# Substitutions in a minibinder against a Halomonas PAS domain S-box protein

The surface covered by the binder was a largely hydrophobic face of β-strands on a PAS domain S-box protein from Halomonas, together with helices and loops from the target's N-terminal region. The binder was a three-helix protein of 72 residues. All structures and binding outcomes described here came from computation, and none was measured.

Target sequence: MAAHFPSLRRLWHAVEHLLGLGGKARPGDKRFRALLEELPNIAVQGYDRDRRVIYWNEESVLLYGYRTEEAVGRRLEELIIPDAMKADVVRLHSAWLYEGRSIPSGRLVLQDKQGRPVPVYSYHVMFDEFTENPVMFCVDVRIDATVAASSTGVSSRLADTESQLQ

Starting binder sequence: MSKDELYYLPGLALQAVYLKRIEEIIEANGSLKEVEKLLRRIERLSEAMGNDENSMKIVEAAREAVEAYRNR

Structure prediction before any mutation:
């Protein structure tokens, strides 16, 4: 039985090209909006070209302590990025926008409104990076400091969150 | 960003993150059960978005990866 297993890297690459489409279909369904805004244990934020918040879900409020109306319009690096990381975050975002260098997923220690450390595993997705309206989404999963060096904790939190979509 | 884009792009982003997580689990020879749960979440997000062209391409990529893993 010959394996006809397509390369996972090629499949992911095809999805990354699709993410630049700026999709036409717009869900107006209240159920969909409620689903995105109330997903437990998954913090989702969206940032425009200037790193200003344009989307901030309920888990982001719980995780970082900024209400949505408080966060929208303010810059990422002035909200949840520790001082020592601000220049690097701005540089990395710019490199993604203008040079196509994506920011890899990984462990970060960010900060909440009171300046307390918030360890997360963060995923980043950029839409329309070579257009006039690029948007970067960050998806953060809180991790315990004792499990910060392990991807096992990230998998468990993602799985637990999805049981609530059933 | 328009009101419709405010919800559509986060939905696509979340689908993409679940697909990336599926890839990570598969590369680690991880749980098929966990991978199948993530596939179902990608599918449910597409259903909530009306199974539009972009969300369905992500569903199809995820289905292909999971099917290949199931049959490894």
């Amino acid at each position: 039985m010959a394996a006809h297993f397509p390369s996972l890297r090629r499949l992911w690459h095809a999805v990354e090209h699709l993410l630049g489409l700026g999709g036409k279909a717009r869900p107006g369904d209240k159920r969909f909006r409620a689903l995105l805004e109330e997903l437990p244990n998954i913090a989702v934020q969206g940032y425009d070209r200037d790193r200003r918040v344009i989307y901030w879900n309920e888990e982001s409020v719980l995780l970082y302590g900024y209400r949505t109306e408080e966060a929208v319009g303010r810059r990422l690096e002035e909200l949840i990025i520790p001082d020592a990381m601000k220049a690097d975050v701005v540089r990395l975002h710019s490199a993604w926008l203008y040079e196509g260098r994506s920011i890899p997923s990984g462990r970060l220690v960010l900060q909440d409104k009171q300046g307390r450390p918030v360890p997360v595993y963060s995923y980043h997705v950029m839409f329309d990076e070579f257009t006039e309206n690029p948007v970067m989404f960050c998806v953060d999963v809180r991790i315990d400091a004792t499990v910060a060096a392990s991807s096992t904790g990230v998998s468990s939190r993602l799985a637990d969150t999805e049981s609530q979509l059933q | 960003m328009s009101k419709d884009e405010l919800y559509y792009l986060p939905g696509l982003a979340l689908q993409a993150v679940y697909l990336k997580r599926i890839e990570e689990i598969i590369e680690a020879n991880g749980s098929l059960k966990e991978v199948e749960k993530l596939l179902r979440r990608i599918e449910r997000l597409s259903e909530a978005m009306g199974n539009d062209e972009n969300s369905m391409k992500i569903v199809e990529a995820a289905r292909e990866a999971v099917e290949a893993y199931r049959n490894r």

In the starting model, binder helix 1 lay across the strands, touching target Y55, Y123, F127, F137 and V139. Helix 2 met target F32, and helix 3 reached target F5 and L18. Each mutant was made from, and compared with, the best design so far, called the incumbent.

1. The first mutant carried E23P/E24K, and the predicted outcome for binding was a decline. Binder E23 had rested against target L8, and binder E24 had hydrogen-bonded to target Y123. The mutant could not be placed reliably on the target. Proline may have disturbed helix 1, and the charge reversal may have upset the hydrogen bond, but the two effects could not be separated.

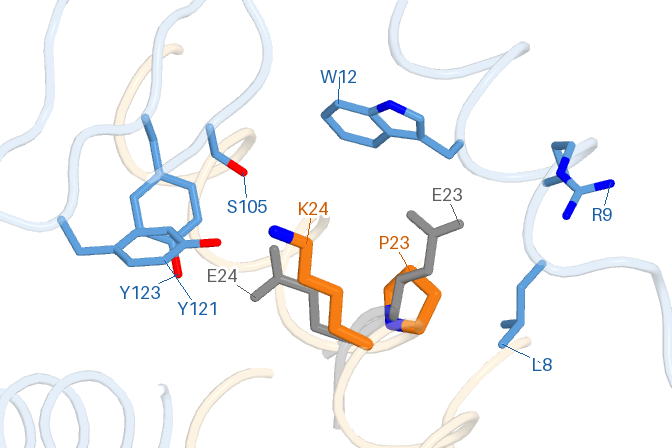
E23P/E24K is overlaid on the incumbent's pose near target L8, W12 and Y123, with old side chains in gray, new ones in orange and target residues in blue. Dashes in these pictures mark polar contacts in a single prediction; the discussion ignores those that don't recur across predictions.

2. There was reason to expect that E24Q alone would make binding weaker. The model gave no dependable placement, so the fate of the hydrogen bond to target Y123 was unknown. Glutamine is about the size of glutamate but neutral, which suggested that the charge helped in this background. The starting design remained the incumbent.

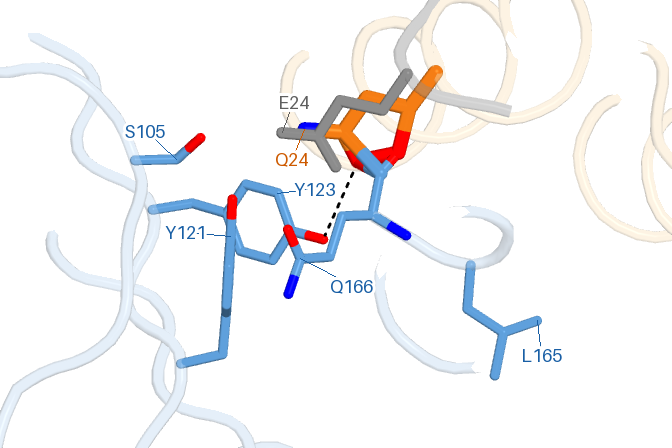
E24Q is shown with target S105, Y121 and Y123.

3. With L12I/K20G/R41A/I58R, binding was predicted to be severely compromised. Binder L12 had lain against target F127 and binder K20 against target Y123, while binder I58 had grazed target V15 and binder R41 had no consistent partner. The mutant's position was uncertain. A flexible glycine within a helix and a charge replacing a hydrophobic side chain were both plausible causes, though neither was tested alone.

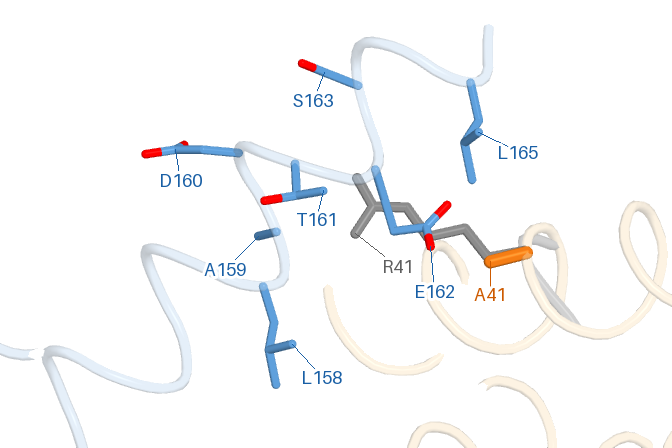
R41A is overlaid on the incumbent's pose near target L158, A159 and E162.

4. With P10A/K20R/E24Q/A48G in place, the incumbent was outperformed in predicted binding. Binder A10 kept the proline's contacts with target Y55 and F137. Binder R20 still lay against target Y123, and binder Q24 hydrogen-bonded to the same tyrosine. Binder G48 only brushed target D29 and F32, where alanine had packed against the latter. The binder shifted, bringing its D4, L6 and Y7 against target P27, I54 and Y55, respectively, while its M1 left target I54. Removing a proline may have let helix 1 settle better, but no single substitution could be credited. All four were carried forward, including E24Q, which had been unfavorable alone.

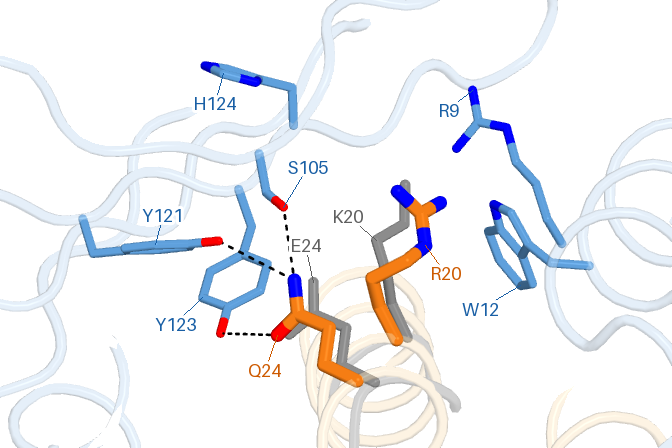
K20R and E24Q are shown with target W12, S105, Y121 and Y123.

5. The substitution E64Y was made, and predicted binding was essentially unchanged. The glutamate had made no lasting contact, whereas the tyrosine lay against target P6. Elsewhere, binder R72 gained a contact with target A3, and binder L19 lost one with target L8. This exchange near the target's N-terminus brought no evident benefit, and E64Y was not kept.

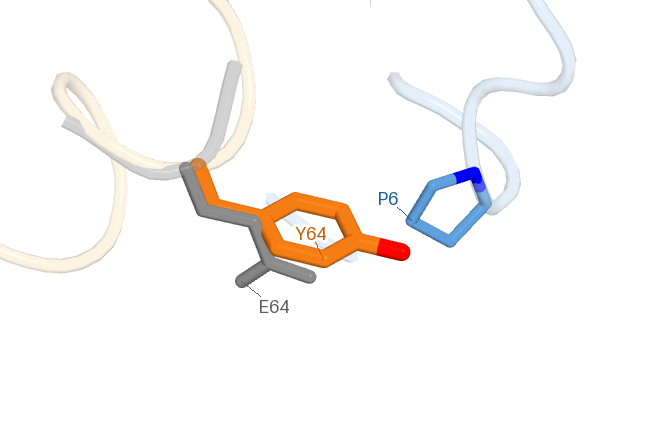
E64Y is shown beside target P6.

6. There was reason to expect that R41L would make binding much stronger. Neither the arginine nor the leucine touched the target consistently, so direct contacts did not explain the gain. Leucine might have stabilized helix 2 or relieved charge crowding among binder K37, R40 and R44, but this was conjecture. The mutant became the incumbent.

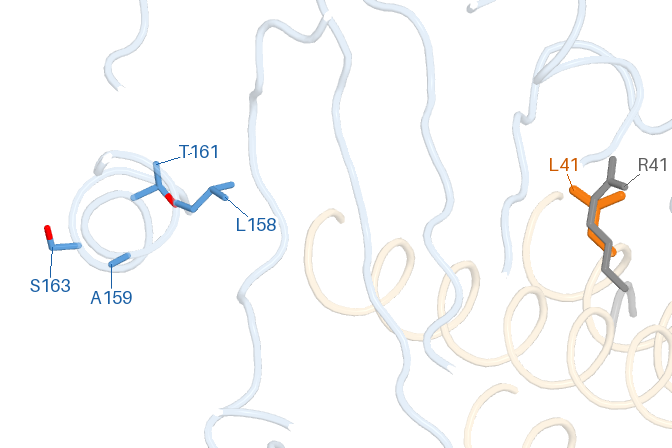
R41L is shown with target L158, A159, T161 and S163.

7. If Y7N/Y8I/R20L/D52Q were made, the prediction ran, binding would be badly compromised. Binder Y7 had contacted target R33, L36, E37 and Y55, with a hydrogen bond to the glutamate, whereas the smaller asparagine reached only target F32 and L36. Binder Q24 also lost its hydrogen bonds to target S105 and Y121. New contacts did form, including binder I8 with target F32 and binder L20 with target L8, and binder Q52 skimmed target A25 and R26. They apparently could not replace what was lost, and the mutant was discarded.

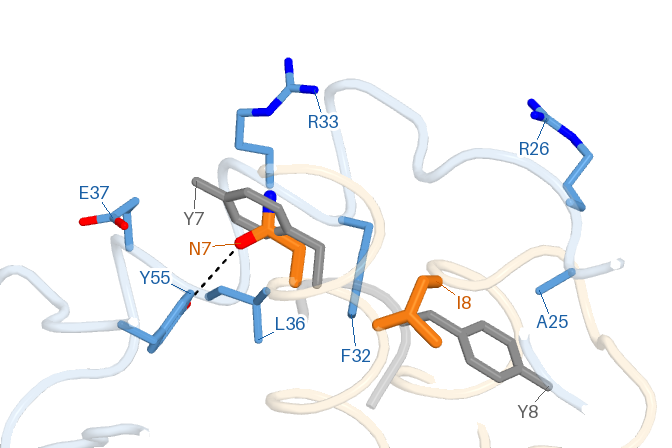
Y7N and Y8I are shown with target F32, R33, L36, E37 and Y55.

8. Set against Y7N/A10F, the incumbent was predicted to be by far the better binder. Binder N7 touched target L36 and hydrogen-bonded to target Y55, but lacked the tyrosine's contacts with target R33 and E37. Binder F10 kept target Y55 and F137 as neighbors and added L36 and V44. The missing tyrosine, crowding by the new ring, or both could have been responsible.

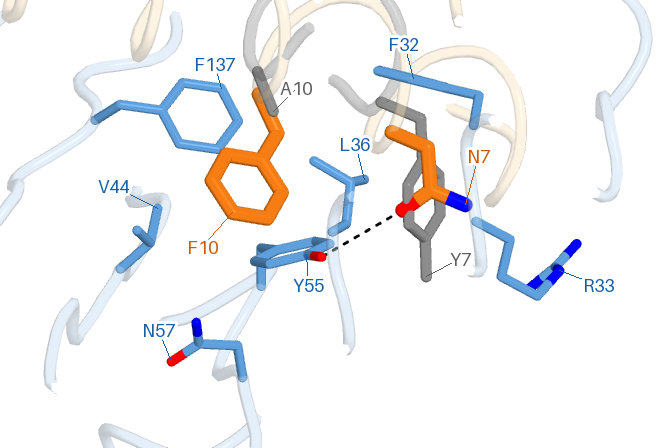
Y7N/A10F is shown with target R33, L36, V44, Y55 and F137.

9. A10Q was introduced alone, and the computed outcome for binding was a steep decline. Binder A10 had sat against the rings of target Y55 and F137, and with glutamine no trustworthy arrangement emerged. A longer, polar side chain probably fitted poorly into an aromatic site that had accepted compact, nonpolar proline and alanine.

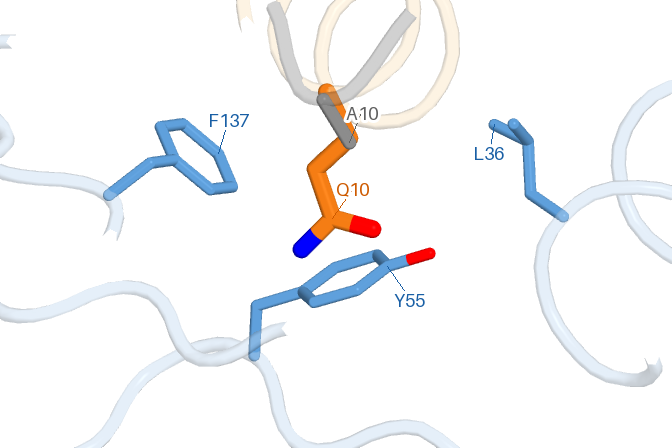
A10Q is overlaid on the incumbent's pose near target L36, Y55 and F137.

10. There was reason to expect that L12A would make binding neither stronger nor weaker. Alanine still touched target F127, as leucine had. Binder R40 gained a contact with target E162, while binder Q24 lost its hydrogen bond to target S105. The bulk of leucine seemed dispensable here, but with no clear gain the incumbent stayed.

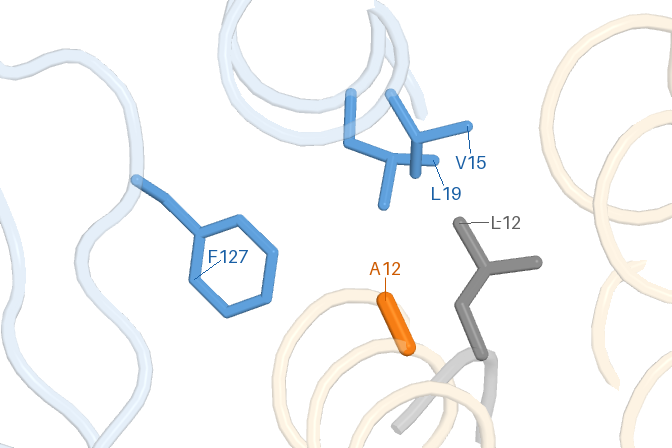
L12A is shown with target V15, L19 and F127.

11. With D4E, modelled binding was compromised. Binder D4 had formed a salt bridge with target R33, whereas glutamate made only glancing contact with target P27 and G28. Since the charge was the same, the extra methylene group probably put the carboxylate out of position for the arginine. Aspartate was retained.

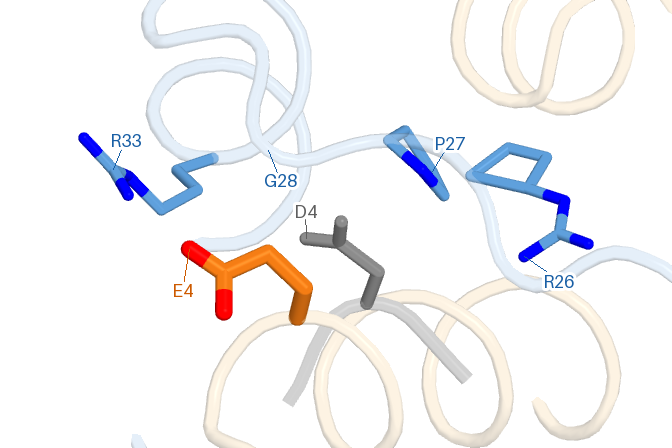
D4E is shown with target P27, G28 and R33.

12. Compared with the Y7I mutant, the incumbent was predicted to bind far better. The tyrosine had spanned target R33, L36 and E37 on a helix and Y55 on a strand, but the mutant could not be positioned with any certainty. Isoleucine is hydrophobic yet lacks both the ring and the hydroxyl that could bond to target E37. This single substitution supported the inference that losing the tyrosine had also hurt mutants 7 and 8.

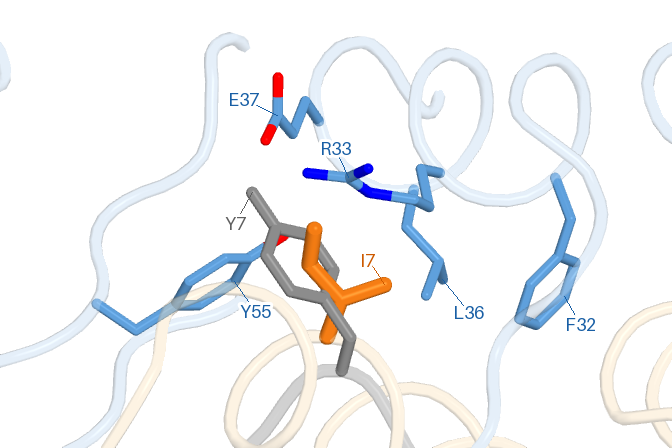
Y7I is shown with target F32, R33, L36, E37 and Y55.

13. The binder received Y18F/S55A, and the predicted outcome was an improvement. Binder Y18 had only grazed target I42, whereas phenylalanine settled against both target I42 and L158. Binder Y8 and L38 also gained contacts with target G23 and L158, respectively. Losing the hydroxyl plausibly suited the ring's aliphatic neighbors. Binder position 55 had no regular target partner before or after, although alanine might have helped by stabilizing helix 3. Both substitutions were carried forward.

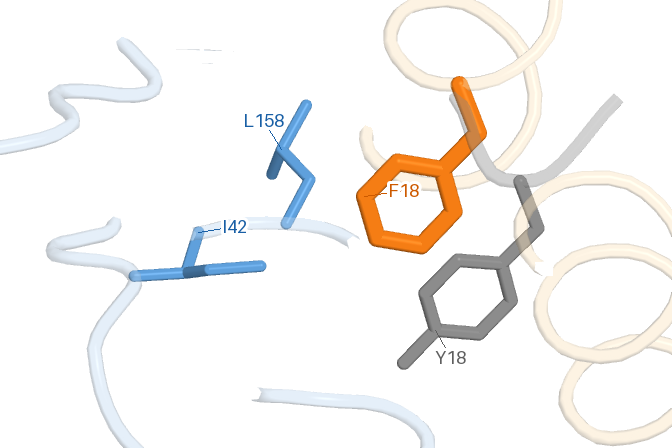
Y18F is shown with target I42 and L158.

14. There was reason to expect that L14F/M49I/A68M/Y69W would make binding much weaker. Binder L14 had nestled against target L39, V44 and V139; phenylalanine lost the last of these and reached target L36 and I42. Binder position 49 still met target F32, and positions 68 and 69 still met target F5. The ring at position 14 may have been too bulky, but the contacts did not settle which substitution was responsible.

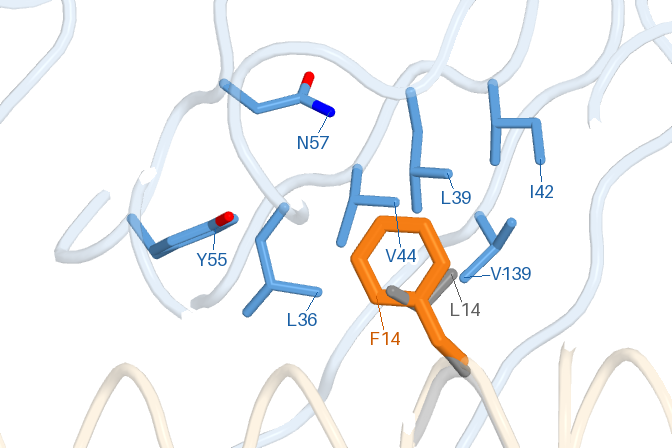
L14F is shown with target L36, L39, I42, V44 and V139.

15. If A13Y/L41W were made, binding would, by computation, be greatly compromised. Binder A13 had fitted against target V125, F127 and F137, and binder L41 by now touched target E162. The mutant bound in a different orientation in the model. Its Y13 contacted target L11, I42 and V44 and hydrogen-bonded to the backbone of target P40 and I42, while its W41 took over the surface around target F127 and F137. The alanine's site probably had no room for tyrosine, although tryptophan could also have driven the rearrangement.

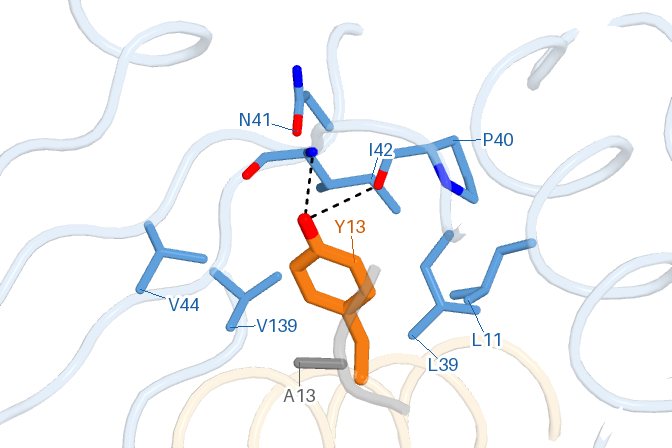
A13Y is shown with target L11, P40, I42 and V44.

16. Against G11K/E23R, the incumbent was again much the better binder in the prediction. Binder G11 had lightly touched target F32 and L36, and lysine brushed only the latter. Arginine at binder position 23 gave up the contact with target L8. The binder shifted, and although its L45 reached target L35, the hydrogen bonds from its Y7 to target E37 and from its Q24 to target Y121 were lost. Either long cationic side chain might have displaced helix 1.

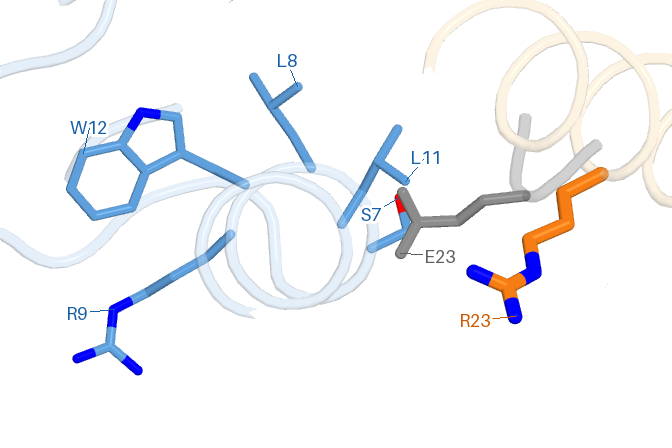
E23R is shown with target L8, R9, L11 and W12.

The best design overall was mutant 13, which differed from the start by P10A/Y18F/K20R/E24Q/R41L/A48G/S55A. Its interface was modelled with confidence, and it was predicted to bind far better than the starting design.

Final binder sequence: MSKDELYYLAGLALQAVFLRRIEQIIEANGSLKEVEKLLRLIERLSEGMGNDENAMKIVEAAREAVEAYRNR

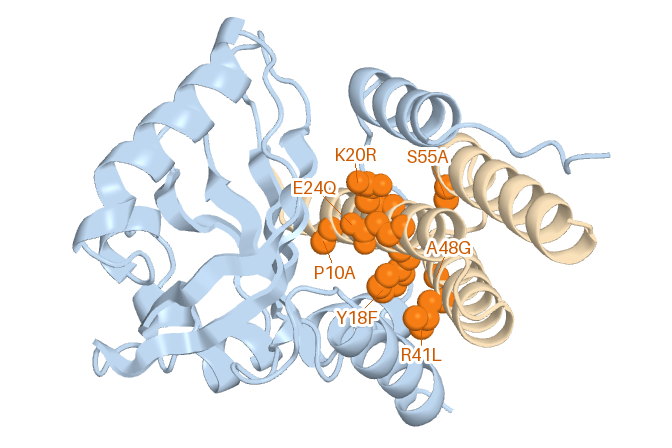
The final complex is shown with the target in pale blue, the binder in pale orange and the side chains that differ from the start as orange spheres.

The predictions favored a binder whose first helix carried most of the interface. Alanines at binder positions 10 and 13 suited the strand face around target Y55, F127 and F137. Leucine at 14 and phenylalanine at 18 met aliphatic target residues, though neither position was varied alone. Single substitutions supported tyrosine at 7, bonded to target E37, and aspartate at 4, paired with target R33. Farther along, binder position 24 held a hydrogen-bonding side chain facing target S105, Y121 and Y123. On helix 2, leucine was strongly preferred to arginine at 41, for reasons the contacts left open.

Binder positions 12 and 64 tolerated the single substitutions tried. The predictions disfavored replacing binder Y7, lengthening binder D4 or putting a long polar residue at position 10. They also disfavored combinations that added proline or glycine to helix 1, or bulk at positions 10, 11, 13 or 14, even when new contacts appeared.